A tyrosine on one helix of the target, flanked by acidic residues on one side and small or aliphatic ones on the other, marks the site considered here. The target is a thermonuclease family protein from Litorivicinus lipolyticus, possibly a single domain of it, and the binder is a three-helix minibinder of 63 residues.

Target sequence: MKKALKNTLIIGGFAVFVALDRSGLLDQASAPGSAIERELSGTVRVIDGDSLALGATQIRLYGIDAPEGRQRCRDPQGREYACGDDARDYLRALIGTQAIQCVEHDRDAYQRRVSVCSAGGQDLNWLMVESGHAVAYTRFTDRYQRAEDIARANSAGLWRGTFERPERWRANNPR

Starting binder sequence: SIEPVVERALIAVIVEIRRRRRSGRSDDNAELIELAFRLLRILKRLGNPNYKYLKEEVEEVVQ

Predicted complex (target, then binder):
Amino acid sequence: MKKALKNTLIIGGFAVFVALDRSGLLDQASAPGSAIERELSGTVRVIDGDSLALGATQIRLYGIDAPEGRQRCRDPQGREYACGDDARDYLRALIGTQAIQCVEHDRDAYQRRVSVCSAGGQDLNWLMVESGHAVAYTRFTDRYQRAEDIARANSAGLWRGTFERPERWRANNPR
Amino acid sequence: SIEPVVERALIAVIVEIRRRRRSGRSDDNAELIELAFRLLRILKRLGNPNYKYLKEEVEEVVQ
Repeated sequence: MKKALKNTLIIGGFAVFVALDRSGLLDQASAPGSAIERELSGTVRVIDGDSLALGATQIRLYGIDAPEGRQRCRDPQGREYACGDDARDYLRALIGTQAIQCVEHDRDAYQRRVSVCSAGGQDLNWLMVESGHAVAYTRFTDRYQRAEDIARANSAGLWRGTFERPERWRANNPR
Repeated sequence: SIEPVVERALIAVIVEIRRRRRSGRSDDNAELIELAFRLLRILKRLGNPNYKYLKEEVEEVVQ
């Protein structure tokens, strides 16, 4: 009884607490140049841990990489779990019914807006990495490396156990 | 401020309860559920803007 609660709470809740205490980066959400200038409100649909839709607008979270929906990860006991579902659930709960505000940094080959998004003044991209529900995608930016370092140090989310980085998992599990 | 920390802790608890349900584990979730309600009460007192949504999430996972 205490064992399961202790393991879950120490890793998850403790990681979130420590990360917030060390976070000087919550105020770094601005980007020059090509930006989505307006607050996007209305029905936000979370597709997975790094993708969402706002009406017809497809948004990919910049600089982070969440587990794929088919991807399995391992907990501290070596048991497999659906880590992609956890990531999606976490992002959905972070947003809740709040409006989101996105700044577009790029467009991908599928015309998704590759963006840094916030809800309630909190950087969603940062929080997904800091909670261990996504990894920093350092091929494109170093912006979230510190969030990942925090997640790793706190054994948060994915870092509680073992997992293949999503980019490598996709390479090993093509569609 | 303590409010974002409490909110994220509750989200982590909800995600863990769901993870256990998806894996078919009937482990005793009673401590996690108790913790979820305690965190909800704190968020209510703080006037957290996500409170109503998170309350519905907790109610869904405890049924």

All structures and effects below come from computer prediction, not from measurement. In the starting model, the binder's first helix runs past that tyrosine, Y90, from the target's L94 to its D85, D86 and D89, while the third helix lies near the target's A93. Each design applies one or two replacements to the running best, initially the starting binder.

## Design 1: A9I

The binder's A9, in the first helix, has no lasting contact with the target. Consider A9I, which is predicted to leave binding about the same. The isoleucine only grazes the target's I11 and A15, probably burying too little surface to matter. Elsewhere, binder R20 gains a hydrogen bond to target N7, and binder R18 no longer sits near target R92. The replacement is not kept.

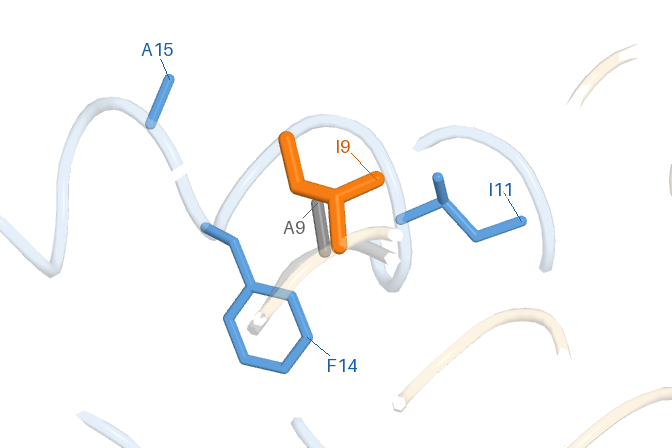
A9I near target I11, F14 and A15, with the old side chain in gray, the new one in orange and target residues in blue. Each close-up shows one of several predicted models, with close polar atoms joined by dashes; only those that persist from model to model count as bonds in the text.

## Design 2: R20L and R25A

Binder R20, in the first helix, has no steady partner, while R25, in the following loop, rests against the like-charged target R79. Binding-wise, the R20L/R25A variant is predicted to be impaired. The model cannot place it reliably, so relieving an apparent repulsion is not enough here. Either replacement could be responsible, and both are dropped.

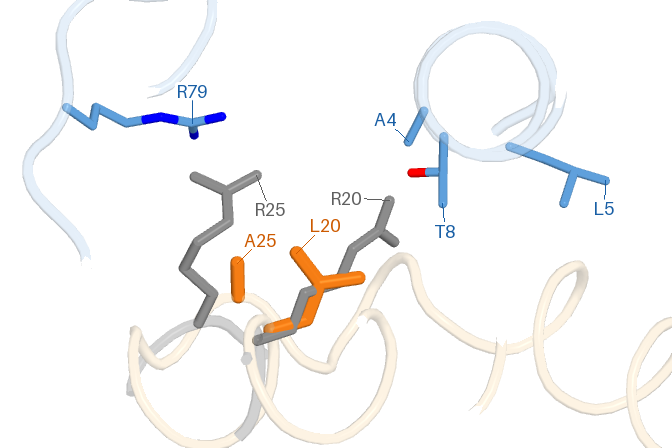
R20L and R25A laid onto the earlier pose, with target A4, L5, T8 and R79.

## Design 3: R8K

Binder R8, in the first helix, lies against target L94 and L127 and hydrogen-bonds to Q122. The R8K variant of the binder loses predicted affinity and is set aside. Its placement is uncertain. Lysine preserves the charge, which suggests that arginine's reach and flat, hydrogen-bonding guanidinium group are what suit this spot.

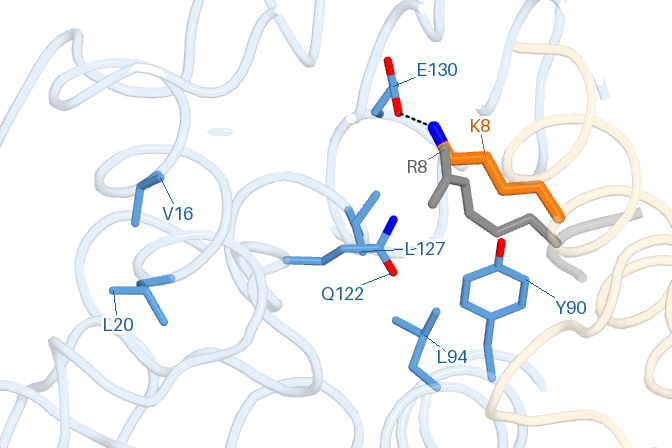
R8K among target residues including L94, Q122 and L127.

## Design 4: I11L

Binder I11, one turn along, nestles against target Y90, A93 and L94. Consider I11L, which is expected to worsen binding. No dependable pose emerges, and isoleucine stays. Leucine has the same size and similar hydrophobicity but branches farther from the backbone, so this patch probably selects for shape.

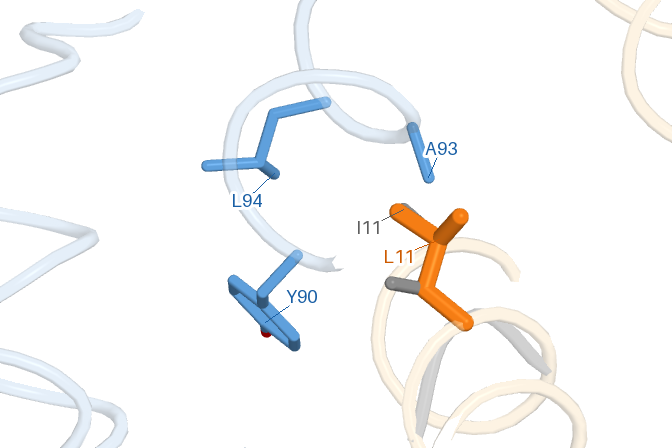
I11L laid onto the earlier pose, with target Y90, A93 and L94.

## Design 5: I11T

The same binder isoleucine, facing target Y90, A93 and L94, now becomes threonine. Binding-wise, the I11T variant is impaired in the prediction, again without a clear pose, and is discarded. Threonine retains branching near the backbone but is smaller and polar. Together with leucine, it suggests that the position needs both isoleucine's shape and its nonpolar bulk.

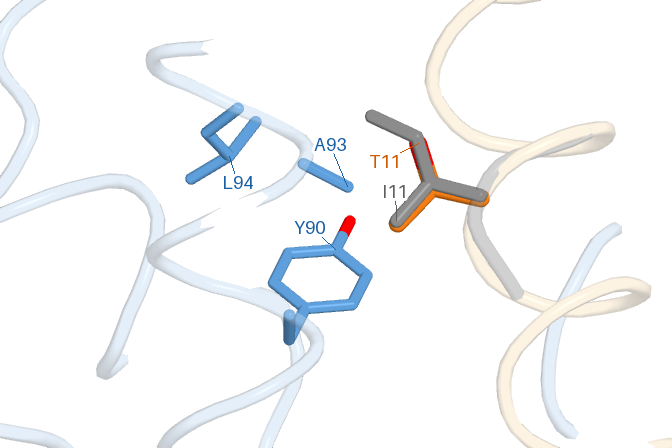
I11T laid onto the earlier pose, with target Y90, A93 and L94.

## Design 6: R45E

Binder R45, in the second helix, makes no sustained contact with the target. The R45E variant gains a great deal of predicted affinity and becomes the running best. The glutamate has no steady partner either, but the pose shifts and binder R18 moves away from target R92. That separation also occurs with A9I without benefit, so the contacts do not explain the gain. Reducing the positive charge of this arginine-rich binder may contribute.

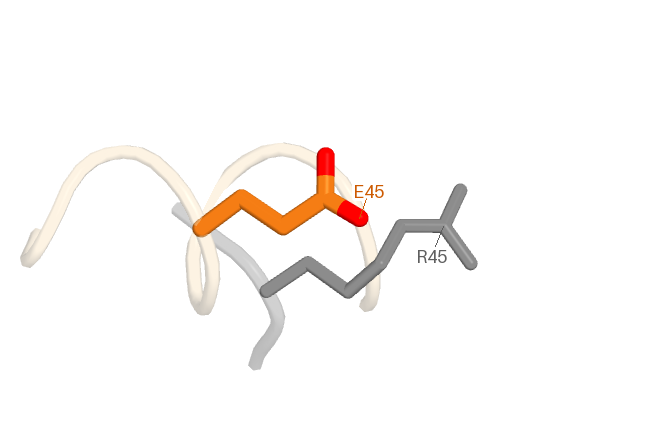
R45E, with no target residue close enough to be drawn.

## Design 7: E7L and R8L

In the first helix, binder E7 brushes target L94, Q98 and Q122, while R8 hydrogen-bonds to Q122 and leans on L127. Consider the pair E7L and R8L, which is predicted to worsen binding greatly. The complex becomes poorly defined, and neither is kept. Leucine side chains cannot hydrogen-bond to the target's Q122, a plausible cost given the R8K result, although E7L may share responsibility.

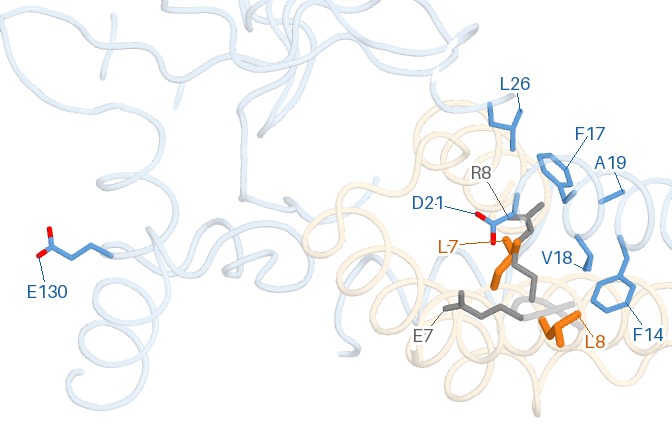
E7L and R8L with target residues including F17, V18, A19 and E130.

## Design 8: V15Y

Binder V15, midway along the first helix, fits against target D86, D89 and Y90. Binding-wise, the V15Y variant is predicted to be severely impaired. It finds no convincing placement, and valine stays. The binder helix approaches the target closely here, probably leaving no room for an aromatic ring.

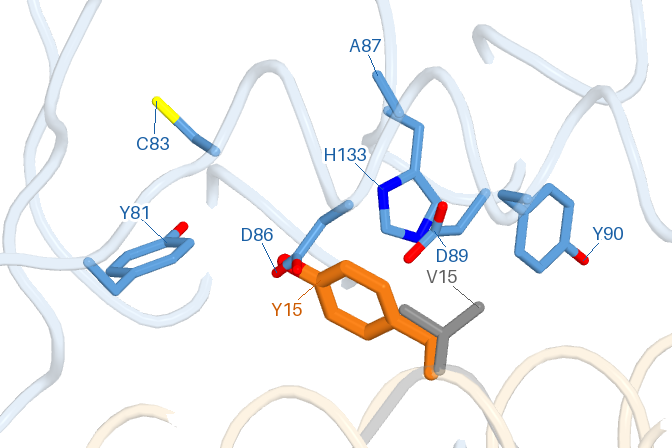
V15Y laid onto the earlier pose, with target residues including D86, D89 and Y90.

## Design 9: K44E

Binder K44, next to the new E45 in the second helix, has no regular target partner. The K44E variant gains predicted affinity and is carried forward with R45E as the running best. E44 likewise stays clear of the target, so no direct contact accounts for this. Another favorable basic-to-acidic replacement in this region points tentatively to overall charge or the stability of the binder's fold.

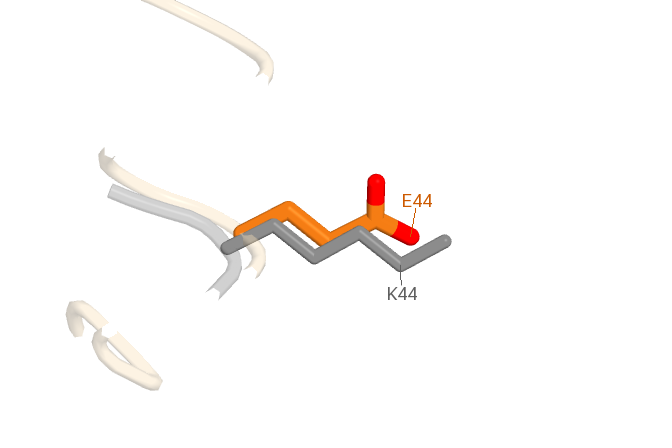
K44E, with no target residue near enough to be shown.

## Design 10: R22E and R25E

Binder R22, late in the first helix, forms salt bridges with target D85, D86 and D89, with R88 nearby; binder R25 lies against target R79. Consider R22E with R25E, a combination expected to weaken binding sharply. No reliable pose remains, and both arginines are retained. A glutamate facing the target's aspartates would turn attraction into repulsion, making R22E the likelier cause, though it is not tested alone.

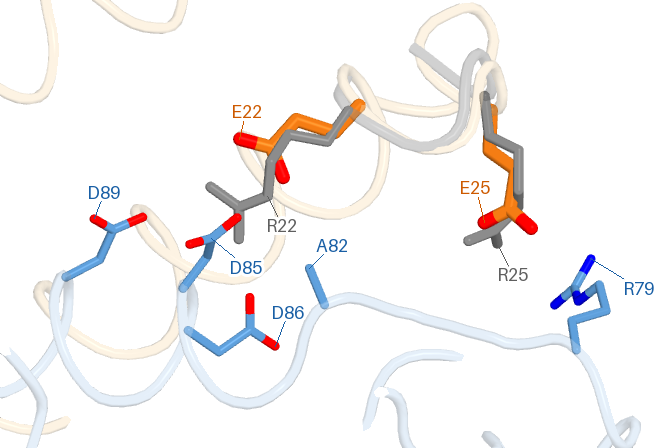
R22E and R25E laid onto the earlier pose, with target residues including R79, D85, D86 and D89.

## Design 11: K55R

Binder K55, in the third helix, does not consistently touch the target. Binding-wise, the K55R variant is essentially unchanged in the model. The arginine also finds no partner, and an exchange that preserves charge away from the interface presumably alters little. The running best keeps its lysine.

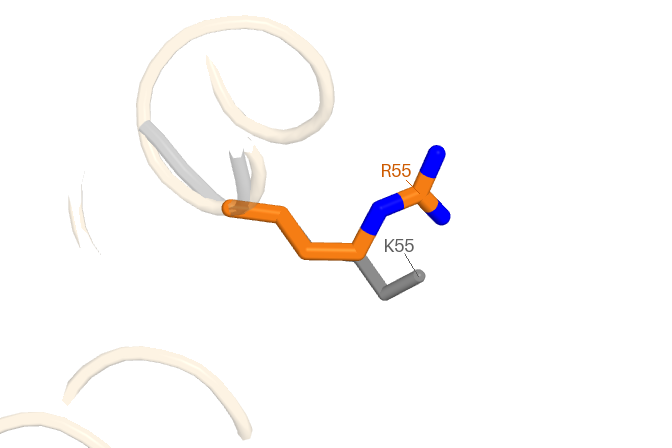
K55R, with no target residue within drawing range.

## Design 12: Y53E

Binder Y53, in the third helix, covers target A93 and G96. The Y53E variant loses much of its predicted affinity and is not adopted. Its position on the target is unresolved. Alanine and glycine present a shallow surface suited to a flat ring, which a charged, flexible glutamate probably covers poorly.

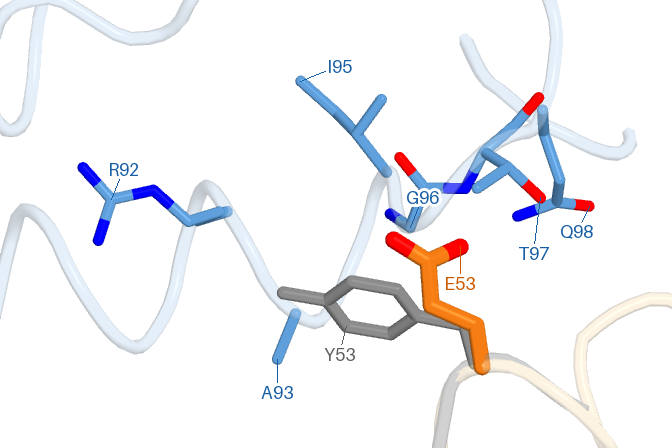
Y53E laid onto the earlier pose, with target residues including R92, A93 and G96.

## Design 13: P4N and S23Q

At opposite ends of the first helix, binder P4 just reaches target Q122 and binder S23 has no steady contact. Consider P4N with S23Q, which together are predicted to improve binding. N4 settles against target Q122, to which binder E7 now hydrogen-bonds. Q23 rests on target Y81 and hydrogen-bonds to D75 and the backbone of E80, apparently reaching groups too distant for serine. Either replacement could supply the gain, and both join the running best.

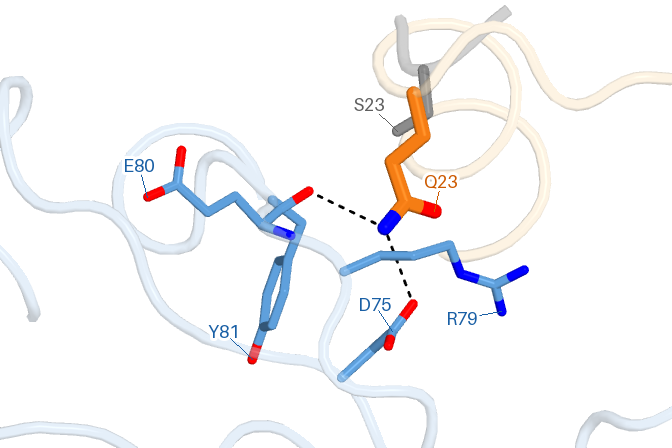
S23Q with target D75, R79, E80 and Y81.

## Design 14: N50Q

Binder N50, early in the third helix, hydrogen-bonds to the backbone of target A93 and sits against Q98. Binding-wise, the N50Q variant is expected to be heavily impaired. It lacks a trustworthy pose, so asparagine stays. Glutamine offers the same amide on a longer side chain, which likely spoils the geometry of the bond to the target backbone.

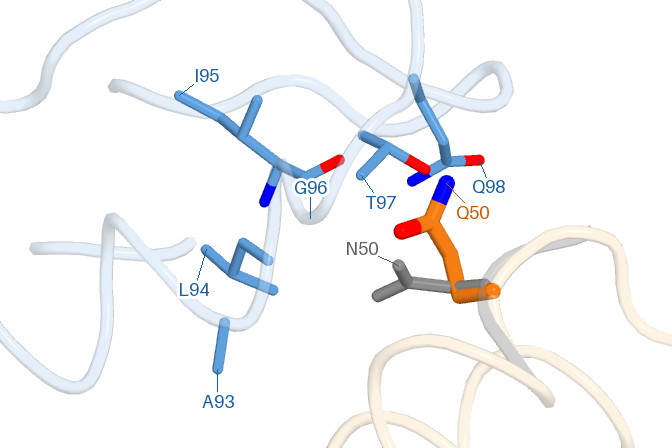
N50Q laid onto the earlier pose, with target residues including A93, L94 and Q98.

## Design 15: L54A

Binder L54, in the third helix, makes only glancing contact with target A93. The L54A variant suffers a large loss of predicted affinity and is dropped. No well-defined complex appears. So slight a contact hardly explains the result; the leucine may instead support the packing of the binder's own helices.

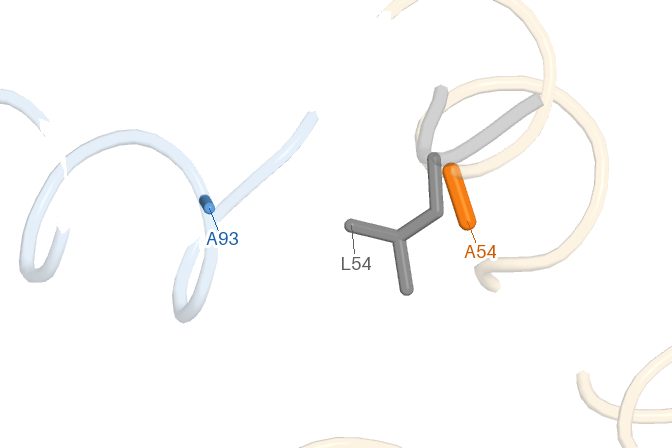
L54A laid onto the earlier pose, beside target A93.

## Design 16: R20G and P49I

In the running best, binder R20 hydrogen-bonds to the backbone of target G12, and P49, in the loop before the third helix, skims target Q98. Consider R20G with P49I, which is predicted to worsen binding greatly. The pose becomes uncertain, and neither is retained. Glycine removes that side-chain bond and tends to loosen helices, while losing proline may unsettle the loop leading to binder N50. The two effects cannot be separated.

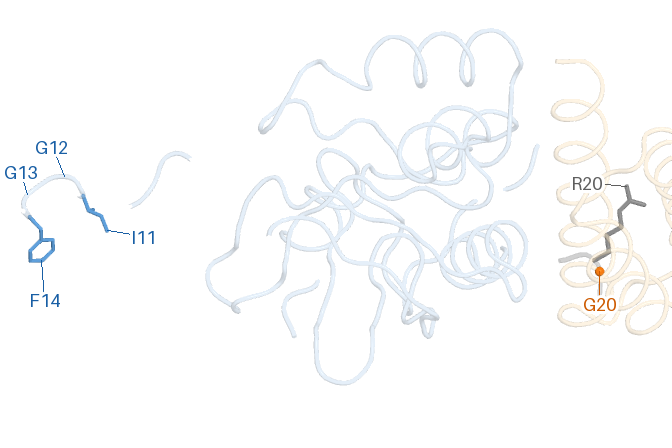
R20G with target I11, G12, G13 and F14.

## Design 17: Y53F

Binder Y53 now lies across target R92, A93 and G96. Binding-wise, the Y53F variant is predicted to be about unchanged. Phenylalanine covers the same residues, while binder E57 gains a salt bridge to target R92 and binder E7 loses its hydrogen bond to Q122. Read alongside Y53E, this suggests that the ring matters and the hydroxyl is dispensable. The running best keeps tyrosine.

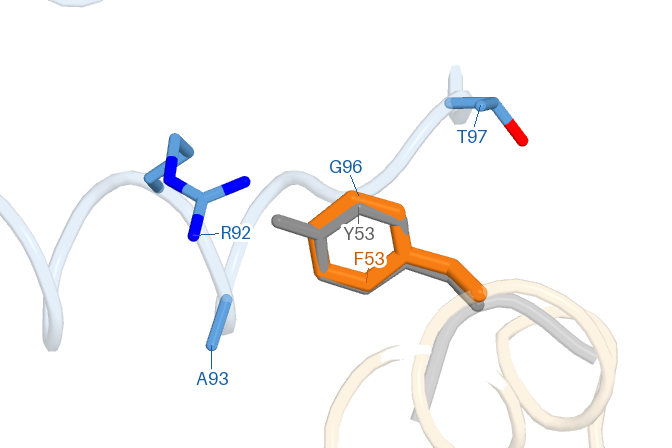
Y53F with target R92, A93, G96 and T97.

## Design 18: R19F

Binder R19, in the first helix, lies along target Y81 and forms a salt bridge with D86, close to the like-charged R160. The R19F variant shows a steep fall in predicted affinity and is not kept. It cannot be placed with assurance. Phenylalanine would remove the repulsion from the target's R160, but losing the salt bridge and putting a rigid ring beside an aspartate probably cost more.

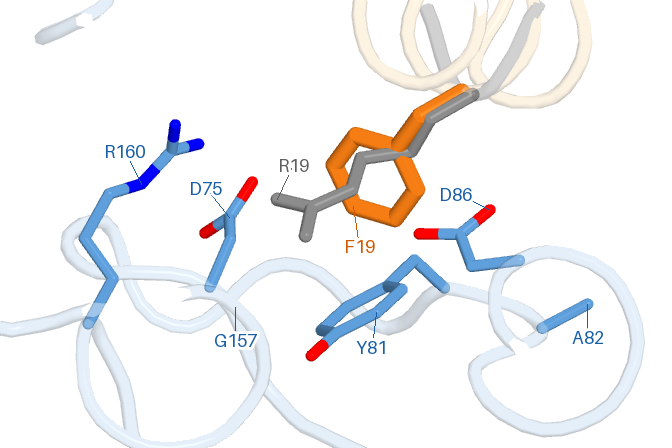
R19F laid onto the earlier pose, with target residues including Y81, D86 and R160.

## Design 19: N50Q and Y53F

Binder N50 engages the target's A93 backbone and Q98, while binder Y53 covers target R92, A93 and G96. Consider N50Q with Y53F, a pairing expected to worsen binding greatly. The binder adopts a different pose, with Q50 hydrogen-bonding to target S118 and F53 meeting V103, V116, C117, S118 and D123. The single replacements implicate N50Q, since Y53F alone is tolerated. Neither is carried forward.

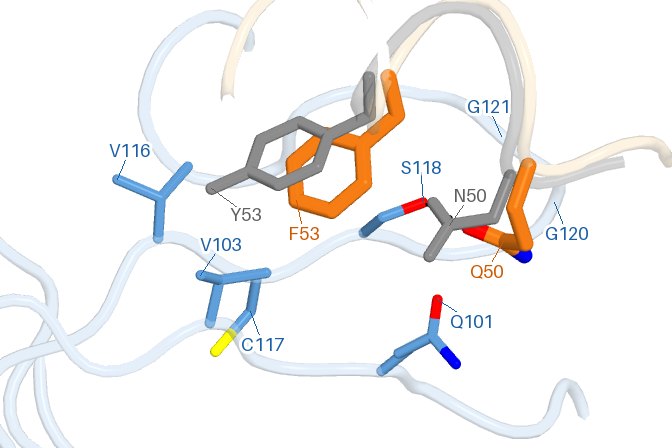
N50Q and Y53F with the old binder laid onto the new pose, near target residues including V103, V116, C117 and S118.

## The final binder and the target's preferences

The best overall is design 13, which carries P4N, S23Q, K44E and R45E. Its predicted binding is far better than that of the starting binder, and its interface is modelled with confidence.

Final binder sequence: SIENVVERALIAVIVEIRRRRRQGRSDDNAELIELAFRLLRILEELGNPNYKYLKEEVEEVVQ

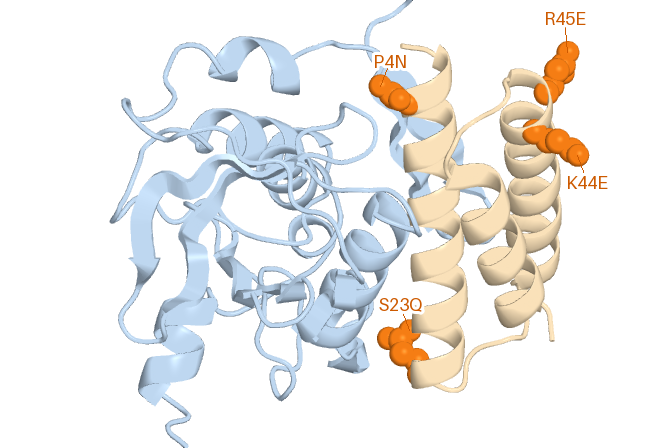
The whole final complex, with the target in pale blue, the binder in pale orange and side chains that differ from the start as orange spheres.

The predictions favor a first helix that matches the target's change from nonpolar to acidic surface. Binder position 8 suits arginine, reaching target Q122 and L127; position 11 suits isoleucine, against Y90, A93 and L94; and position 15 suits a compact side chain such as valine. Arginines at binder positions 19 and 22 complement the target's aspartates, and the pair N4 and Q23 extends contact at the ends of the helix. In the binder's third helix, the models prefer asparagine at 50, an aromatic ring at 53 and leucine at 54.

Glutamates are favored at binder positions 44 and 45, away from the interface, but not at 53 or jointly at 22 and 25. The predictions also argue against aromatic rings at 15 or 19, against removing an arginine merely because a like charge lies nearby, and against assuming that conservative replacements are safe at 8, 11 or 50.